The target was arsenate reductase from Rhodocytophaga.

Target sequence: MDFNKDTVLIIYKGNSRSDKEGYGYASALKPHVHDIDVTKEPLTSTQIKEIADKLGVDVEALVDKESDIYKEEYTGMSFDASNWLNILSQKPGLLRTPIIFDGENGHIFESGRDVIKYGTTQKGM

Starting minibinder sequence: GPSPEEEELSRDLLKFVGLALQNGYSQQTIEDLLVEHFDFTPADAKAEAQRLMREYYAMKAAQ

Structure prediction before any mutation:
Amino acid sequence: MDFNKDTVLIIYKGNSRSDKEGYGYASALKPHVHDIDVTKEPLTSTQIKEIADKLGVDVEALVDKESDIYKEEYTGMSFDASNWLNILSQKPGLLRTPIIFDGENGHIFESGRDVIKYGTTQKGM
Amino acid sequence: GPSPEEEELSRDLLKFVGLALQNGYSQQTIEDLLVEHFDFTPADAKAEAQRLMREYYAMKAAQ
């Protein structure tokens, strides 16, 4: 994946109203947009590992433990990083989104509306 | 009058428009984003983009 200074990378769920709003706000952060709708183009294990590394977090931190999938299928289960990579690549609904890389600066947002707060802080708006 | 949520959205959209204009986005692109990502109708997106751009430029002129 490309993490360059003139592009915002937007990783989101196309079926999420909150994520679509976050996308809207994120698109204004840079002149160029690179987007990945994980509901249409699931991330590979390699891509998920790269995202975690660039965010400086463990792979498990990318798991949305508030999602219905997690609550129904994974509550109380313990997995290593390799297992989480495989699970996240197969079940995009478990990925915490939106994930936005404003150039090299990566962030996981709890809701799309939080993206404009980031833009205000980082861009002095 | 408008709800606290509607007022917050309006302030956030002003910031969005400001950032978009700084990055060279046209009014048409801003309208398209409002429709696609913020659930405006095309007519409402045009009206809102025009209003926010006027407000943004008025703020810049006062600085």

All structures and binding outcomes described here were predicted computationally rather than measured.

## Mutant L33W

L33, on helix 2 of the binder, only grazed target S27. After L33W, the binder was predicted to hold the target far more loosely than the starting design did. The tryptophan packed against S27, while binder Y25 lost its contacts there and formed hydrogen bonds to the backbone of target P31 and H32. The large indole probably displaced this neighbouring tyrosine. The starting sequence remained the working design.

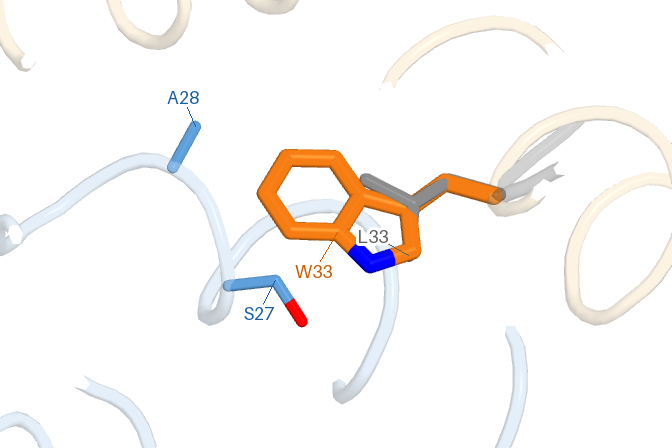
L33W beside target S27 and A28, with the old side chain in gray, the new one in orange and target residues in blue. Throughout, dashed lines are the polar contacts of just the one model drawn; a bond that most other predictions lack is treated as absent in the text.

## Mutant D12G

D12, on binder helix 1, lay against target Y25 and I116. With D12G, predicted binding decreased sharply. Glycine scarcely reached either residue, so the mutation likely sacrificed packing and may also have loosened the helix.

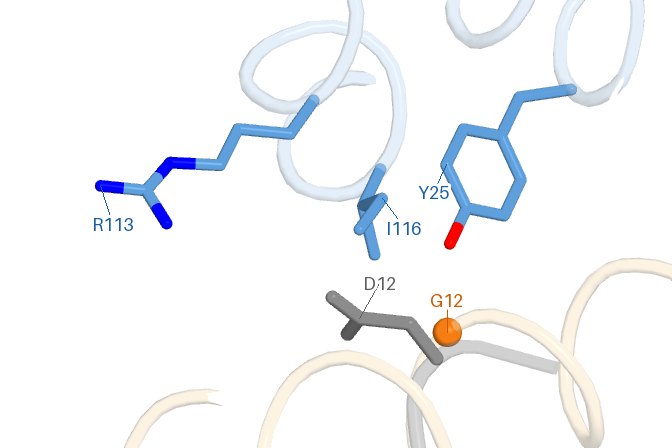
D12G with target Y25, R113 and I116.

## Mutant K15H

One turn further along, binder K15 rested on target I116. K15H was a large loss for modelled binding. The binder could not be placed reliably on the target, leaving no contacts to interpret, although a rigid ring may have fitted less easily than flexible lysine.

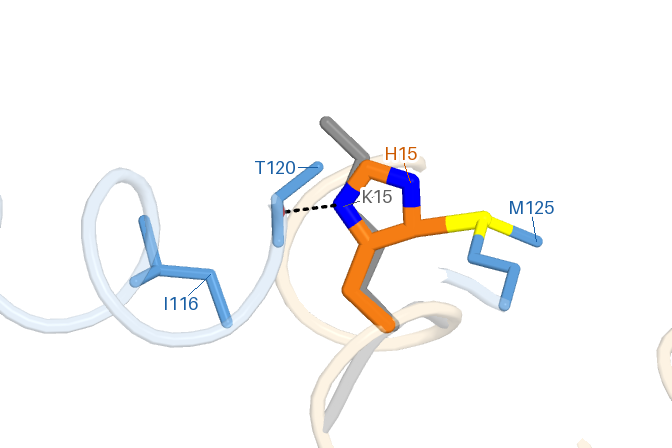
K15H with target I116, T120 and M125.

## Mutant A20L

A20, on binder helix 1, made marginal contact with target A28. The A20L mutant was predicted to lose much of its affinity. Leucine packed against A28, but binder L19 lost that contact, and binder D12 and N23 came away from target Y25 and K30, respectively. Although binder E8 gained packing with target R113, the added bulk seemed to wedge the surfaces apart.

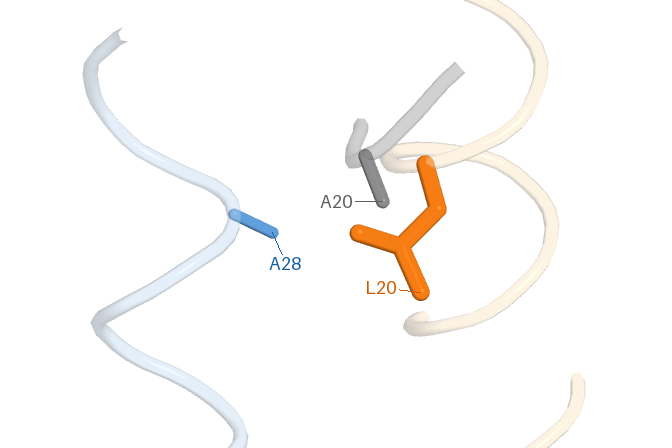
A20L with target A28.

## Mutant E36Y

E36, on binder helix 2, brushed target K20. Given E36Y, binding was expected to diminish. Tyrosine made equally faint contact, so packing did not explain the result. Removing a negative charge near the lysine may have contributed.

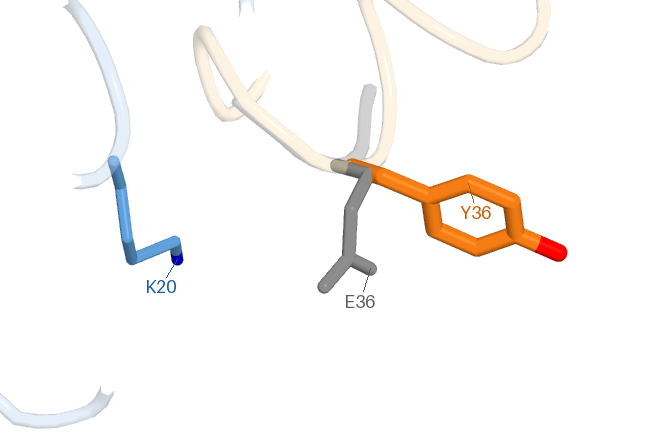
E36Y with target K20.

## Mutant D12V

D12V put a branched, nonpolar side chain where the binder's aspartate had met target Y25 and I116. This mutant was predicted to bind far worse, and no dependable arrangement of the complex emerged. Valine and glycine both lack the carboxylate and are poor helix formers, and either property could have mattered.

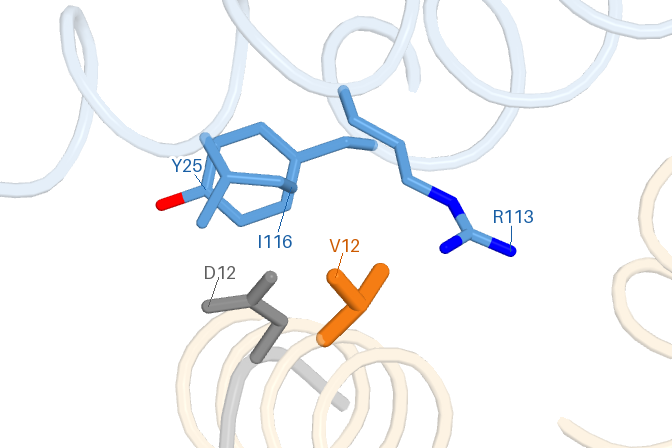
D12V with target Y25, R113 and I116.

## Mutant K15R

K15R preserved the charge of the binder lysine that lay on target I116. In the prediction, the mutant held the target much more loosely than the working design did. Arginine kept the I116 contact and reached target T120, so lost packing was not the explanation. Its broad, charged end may have been unwelcome on a target helix bearing R113, K117 and K123.

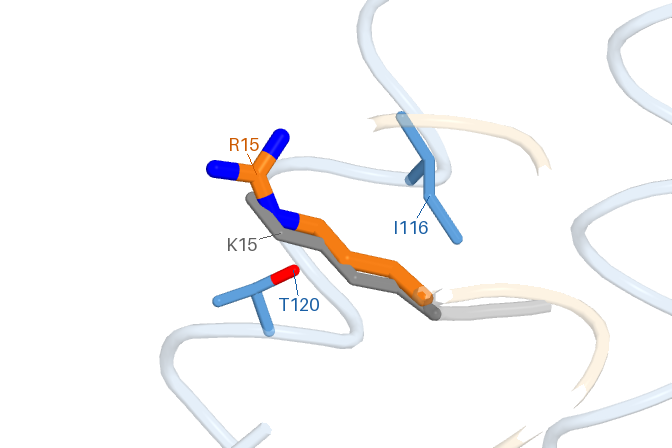
K15R with target I116 and T120.

## Mutant K15A

K15A trimmed the same lysine, beside target I116, to a methyl group. The mutation was a gain for predicted binding. Alanine still packed against I116, and binder D12 acquired a salt bridge to target K117. Removing the lysine plausibly freed this aspartate to pair with the target and eased crowding or repulsion. The K15A mutant became the working design.

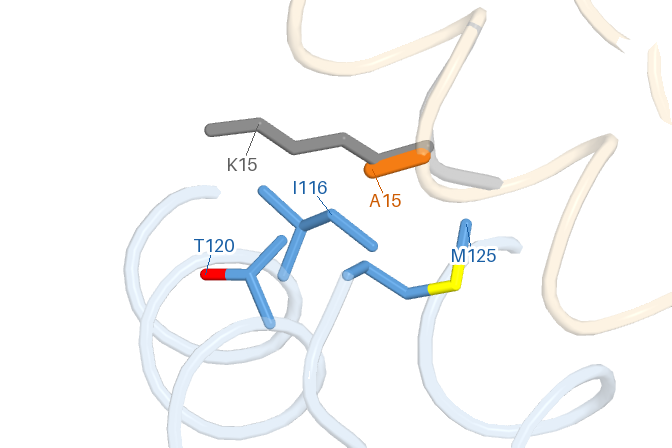
K15A with target I116, T120 and M125.

## Mutant F38Y

F38, on binder helix 2, sat against target E21, G24 and Y25. F38Y, which added a single hydroxyl, was predicted to reduce affinity severely. No trustworthy bound structure was obtained, but the site may have offered that hydroxyl neither room nor a hydrogen-bonding partner.

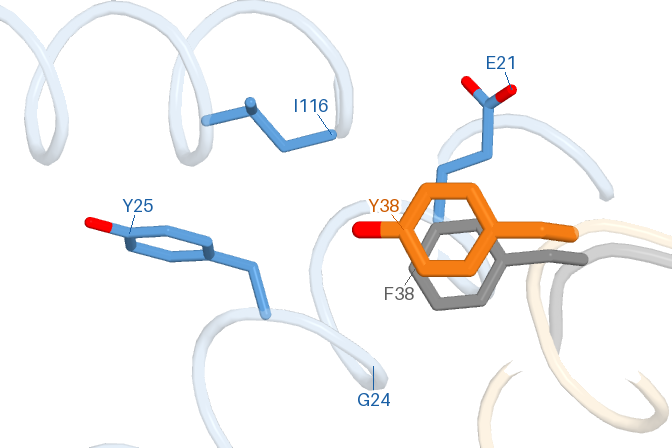
F38Y with target E21, G24, Y25 and I116.

## Mutant H37A

The adjacent binder residue, H37, formed a hydrogen bond to the backbone of target K20 and packed against K20, Y23 and G24. With H37A, binding was expected to improve. Alanine retained only the contact with target Y23, but binder L33 and E36 now also packed against that ring. The smaller residue apparently let helix 2 settle around Y23, outweighing the lost hydrogen bond. The working design became K15A+H37A.

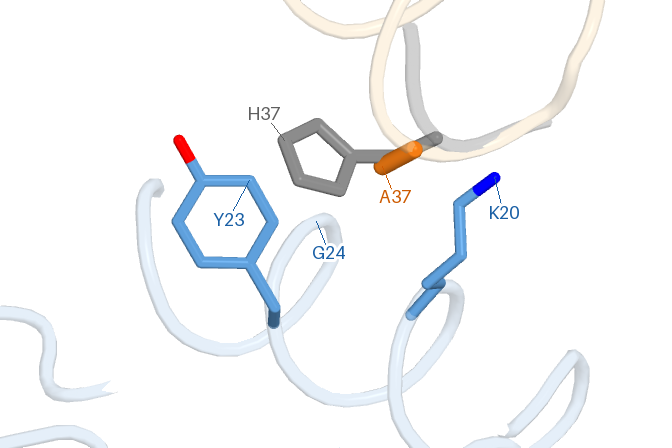
H37A with target K20, Y23 and G24.

## Mutant A15F

A15F replaced the binder alanine on target I116 with an aromatic residue. The mutant bound far worse in the model. Phenylalanine contacted target I116, G119 and T120, while binder L19 lost its packing with G119 and M125, and binder N23 lost its hydrogen bond to the backbone of target L29. The ring probably intruded on the space used by L19, suggesting that bulk was costly here even without charge.

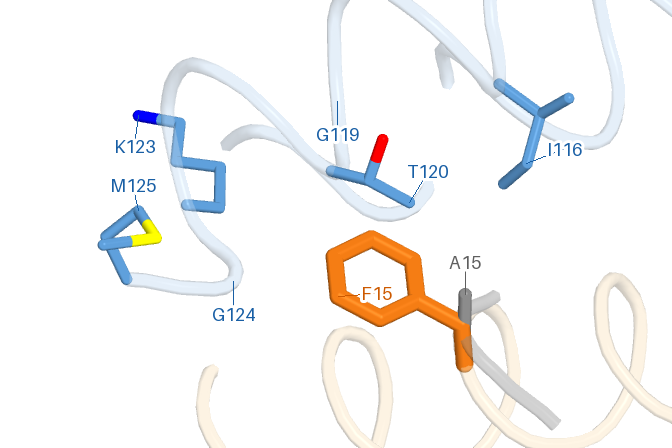
A15F with target I116, G119, T120, K123, G124 and M125.

## Mutant L13G

L13, on binder helix 1, only skimmed target Y25. After L13G, the predicted hold on the target was looser than that of the working design. Glycine made no consistent contact with the target. Because so little contact was given up, the cost may have come from destabilising the binder's own fold.

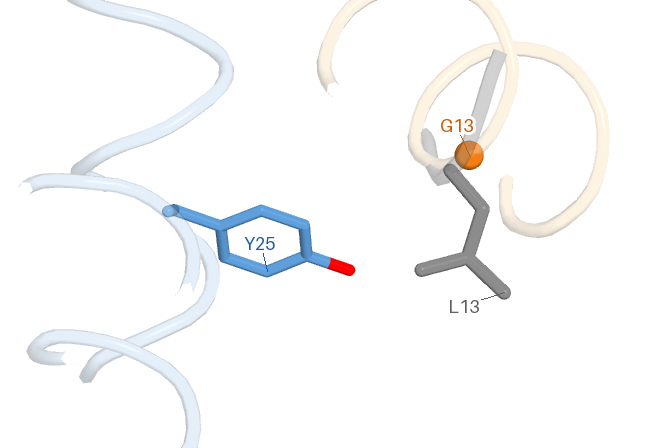
L13G with target Y25.

## Mutant A37F

A37F returned a ring to the binder position where alanine touched target Y23. Computed binding decreased. Phenylalanine packed against target K20, Y23 and G24, as histidine had, but binder L33 and E36 lost their packing with Y23, and binder D39 lost its salt bridge to K20. A large residue here seemed to gain contacts at its neighbours' expense.

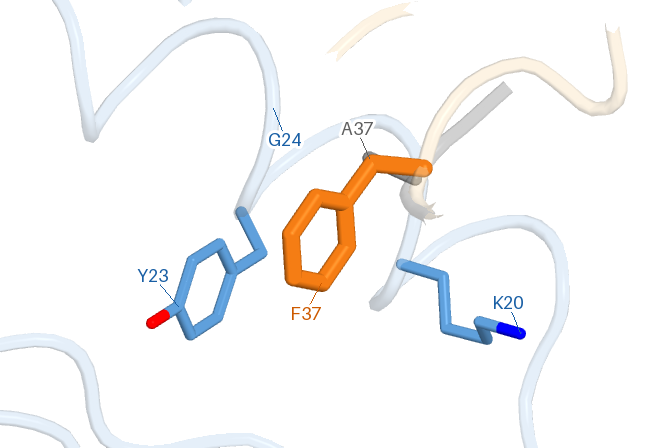
A37F with target K20, Y23 and G24.

## Mutant Q22N

Q22, on binder helix 1, lay just within reach of target M125. Q22N was predicted to be neutral for binding. The shorter amide made similarly slight contact, consistent with a peripheral role, and the mutation was not carried forward.

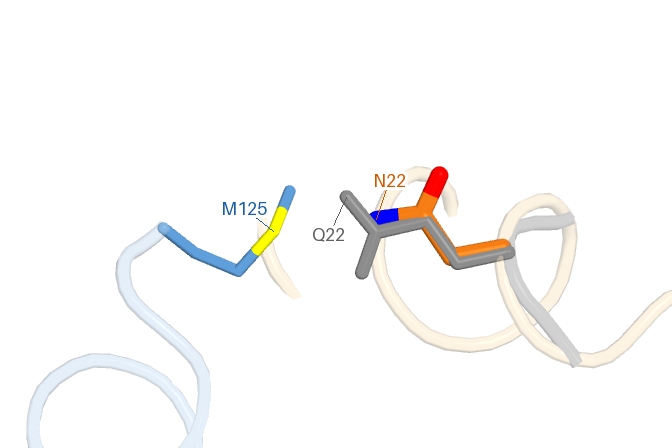
Q22N with target M125.

## Mutant L33P

In the working design, binder L33 now packed against target Y23 and S27. The L33P mutant was expected to lose affinity heavily. Proline contacted target G24 instead, binder F16 lost its contact with that glycine, and binder N23 lost both its hydrogen bond to the backbone of target L29 and its packing with K30. Proline lacks a backbone amide hydrogen and likely distorted helix 2. A new salt bridge from binder D12 to target R113 did not compensate.

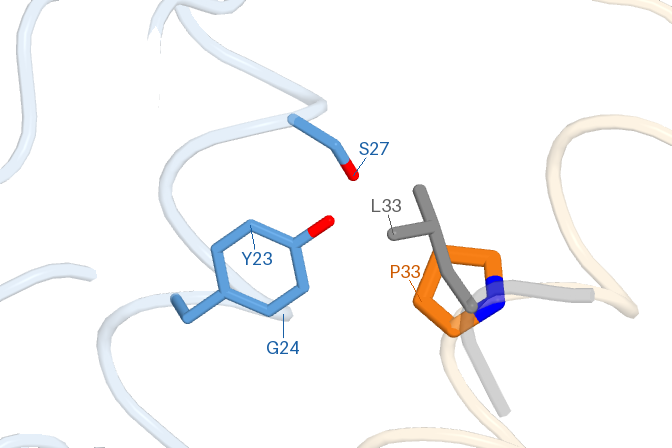
L33P with target Y23, G24 and S27.

## Mutant Y25M

Y25, in the binder's loop, formed hydrogen bonds to the backbone of target S27 and K30 and packed against both residues and P31. Given Y25M, predicted binding was essentially unaltered. Methionine made only glancing contact with target S27 and A28, so the contacts did not explain this tolerance. The tyrosine's hydrogen bonds may have been worth little more than those to water. The working design kept its tyrosine.

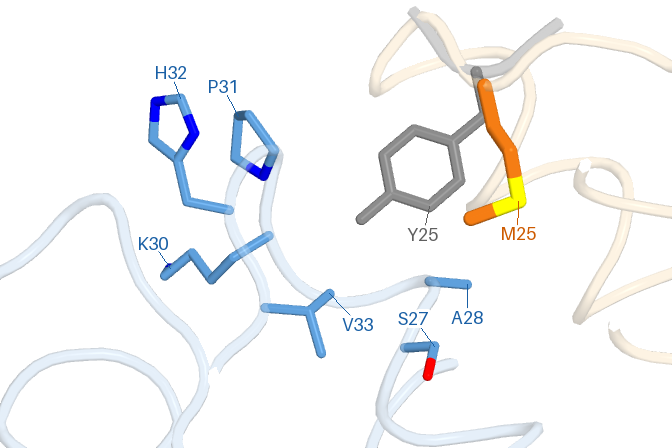
Binder Y25M with target S27, A28, K30, P31, H32 and V33.

## Mutant F38V

F38V removed the binder ring that covered target E21, G24 and Y25. The mutant was predicted to bind much worse, and its position on the target was uncertain. Valine was probably too short to fill the hollow over G24. Together with F38Y, this suggested a site sensitive to both shape and polarity.

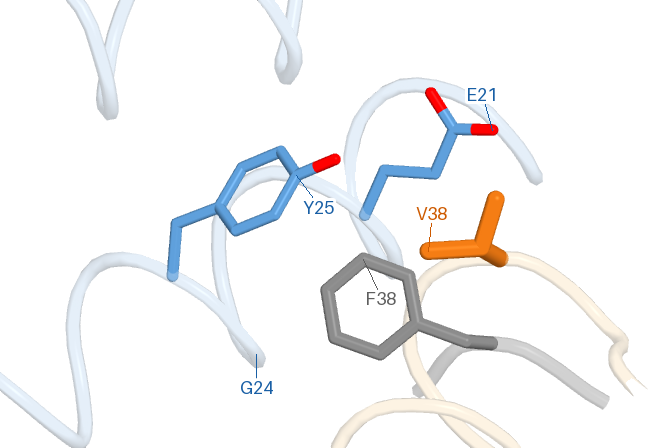
F38V with target E21, G24 and Y25.

## Mutant F16L

F16, on binder helix 1, spanned target G24, Y25 and A28. After F16L, the binder was expected to hold the target about as tightly as the working design did. Leucine packed only against target Y25, and the binder's own Y25 lost its packing with target S27. A smaller hydrophobic residue apparently sufficed, but the mutation was not adopted.

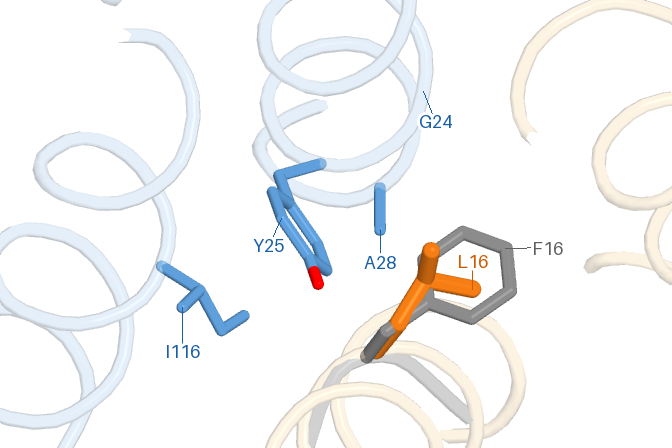
F16L with target G24, Y25, A28 and I116.

## The design and its interface

The best design overall was K15A+H37A, which had a confidently modelled interface and was predicted to bind far better than the starting design.

Final sequence: GPSPEEEELSRDLLAFVGLALQNGYSQQTIEDLLVEAFDFTPADAKAEAQRLMREYYAMKAAQ

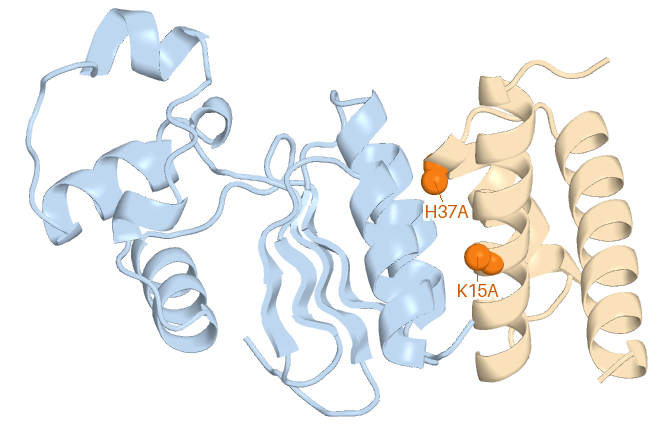
The final complex, with the target in pale blue, the binder in pale orange and the side chains changed by K15A+H37A as orange spheres.

The predictions favoured a binder that covered the target helix around Y23, G24, Y25 and A28 with the nonpolar side chains of F16, L19, L33 and F38. Binder position 38 accepted neither tyrosine nor valine in place of phenylalanine, whereas position 16 tolerated leucine. Acidic binder residues bordered this patch: E8 paired with target R113 and K117, D12 with K117 and D39 with K20, while E36 formed a hydrogen bond to target Y23. Of these, only D12 and E36 were mutated, and both were better retained. Binder N23 and Y25 bonded to the target backbone from S27 to K30, although methionine could replace the tyrosine at little predicted cost.

At binder positions 15 and 37, facing target I116 and Y23, the predictions favoured alanine, which appeared to let neighbouring residues engage the target. They disfavoured large or positively charged residues at 15, rings at 37, added bulk at 20 and 33, and glycine or proline at the helical positions tested. Against this target, a side chain's own contacts were a poorer guide to predicted binding than its effect on the contacts around it.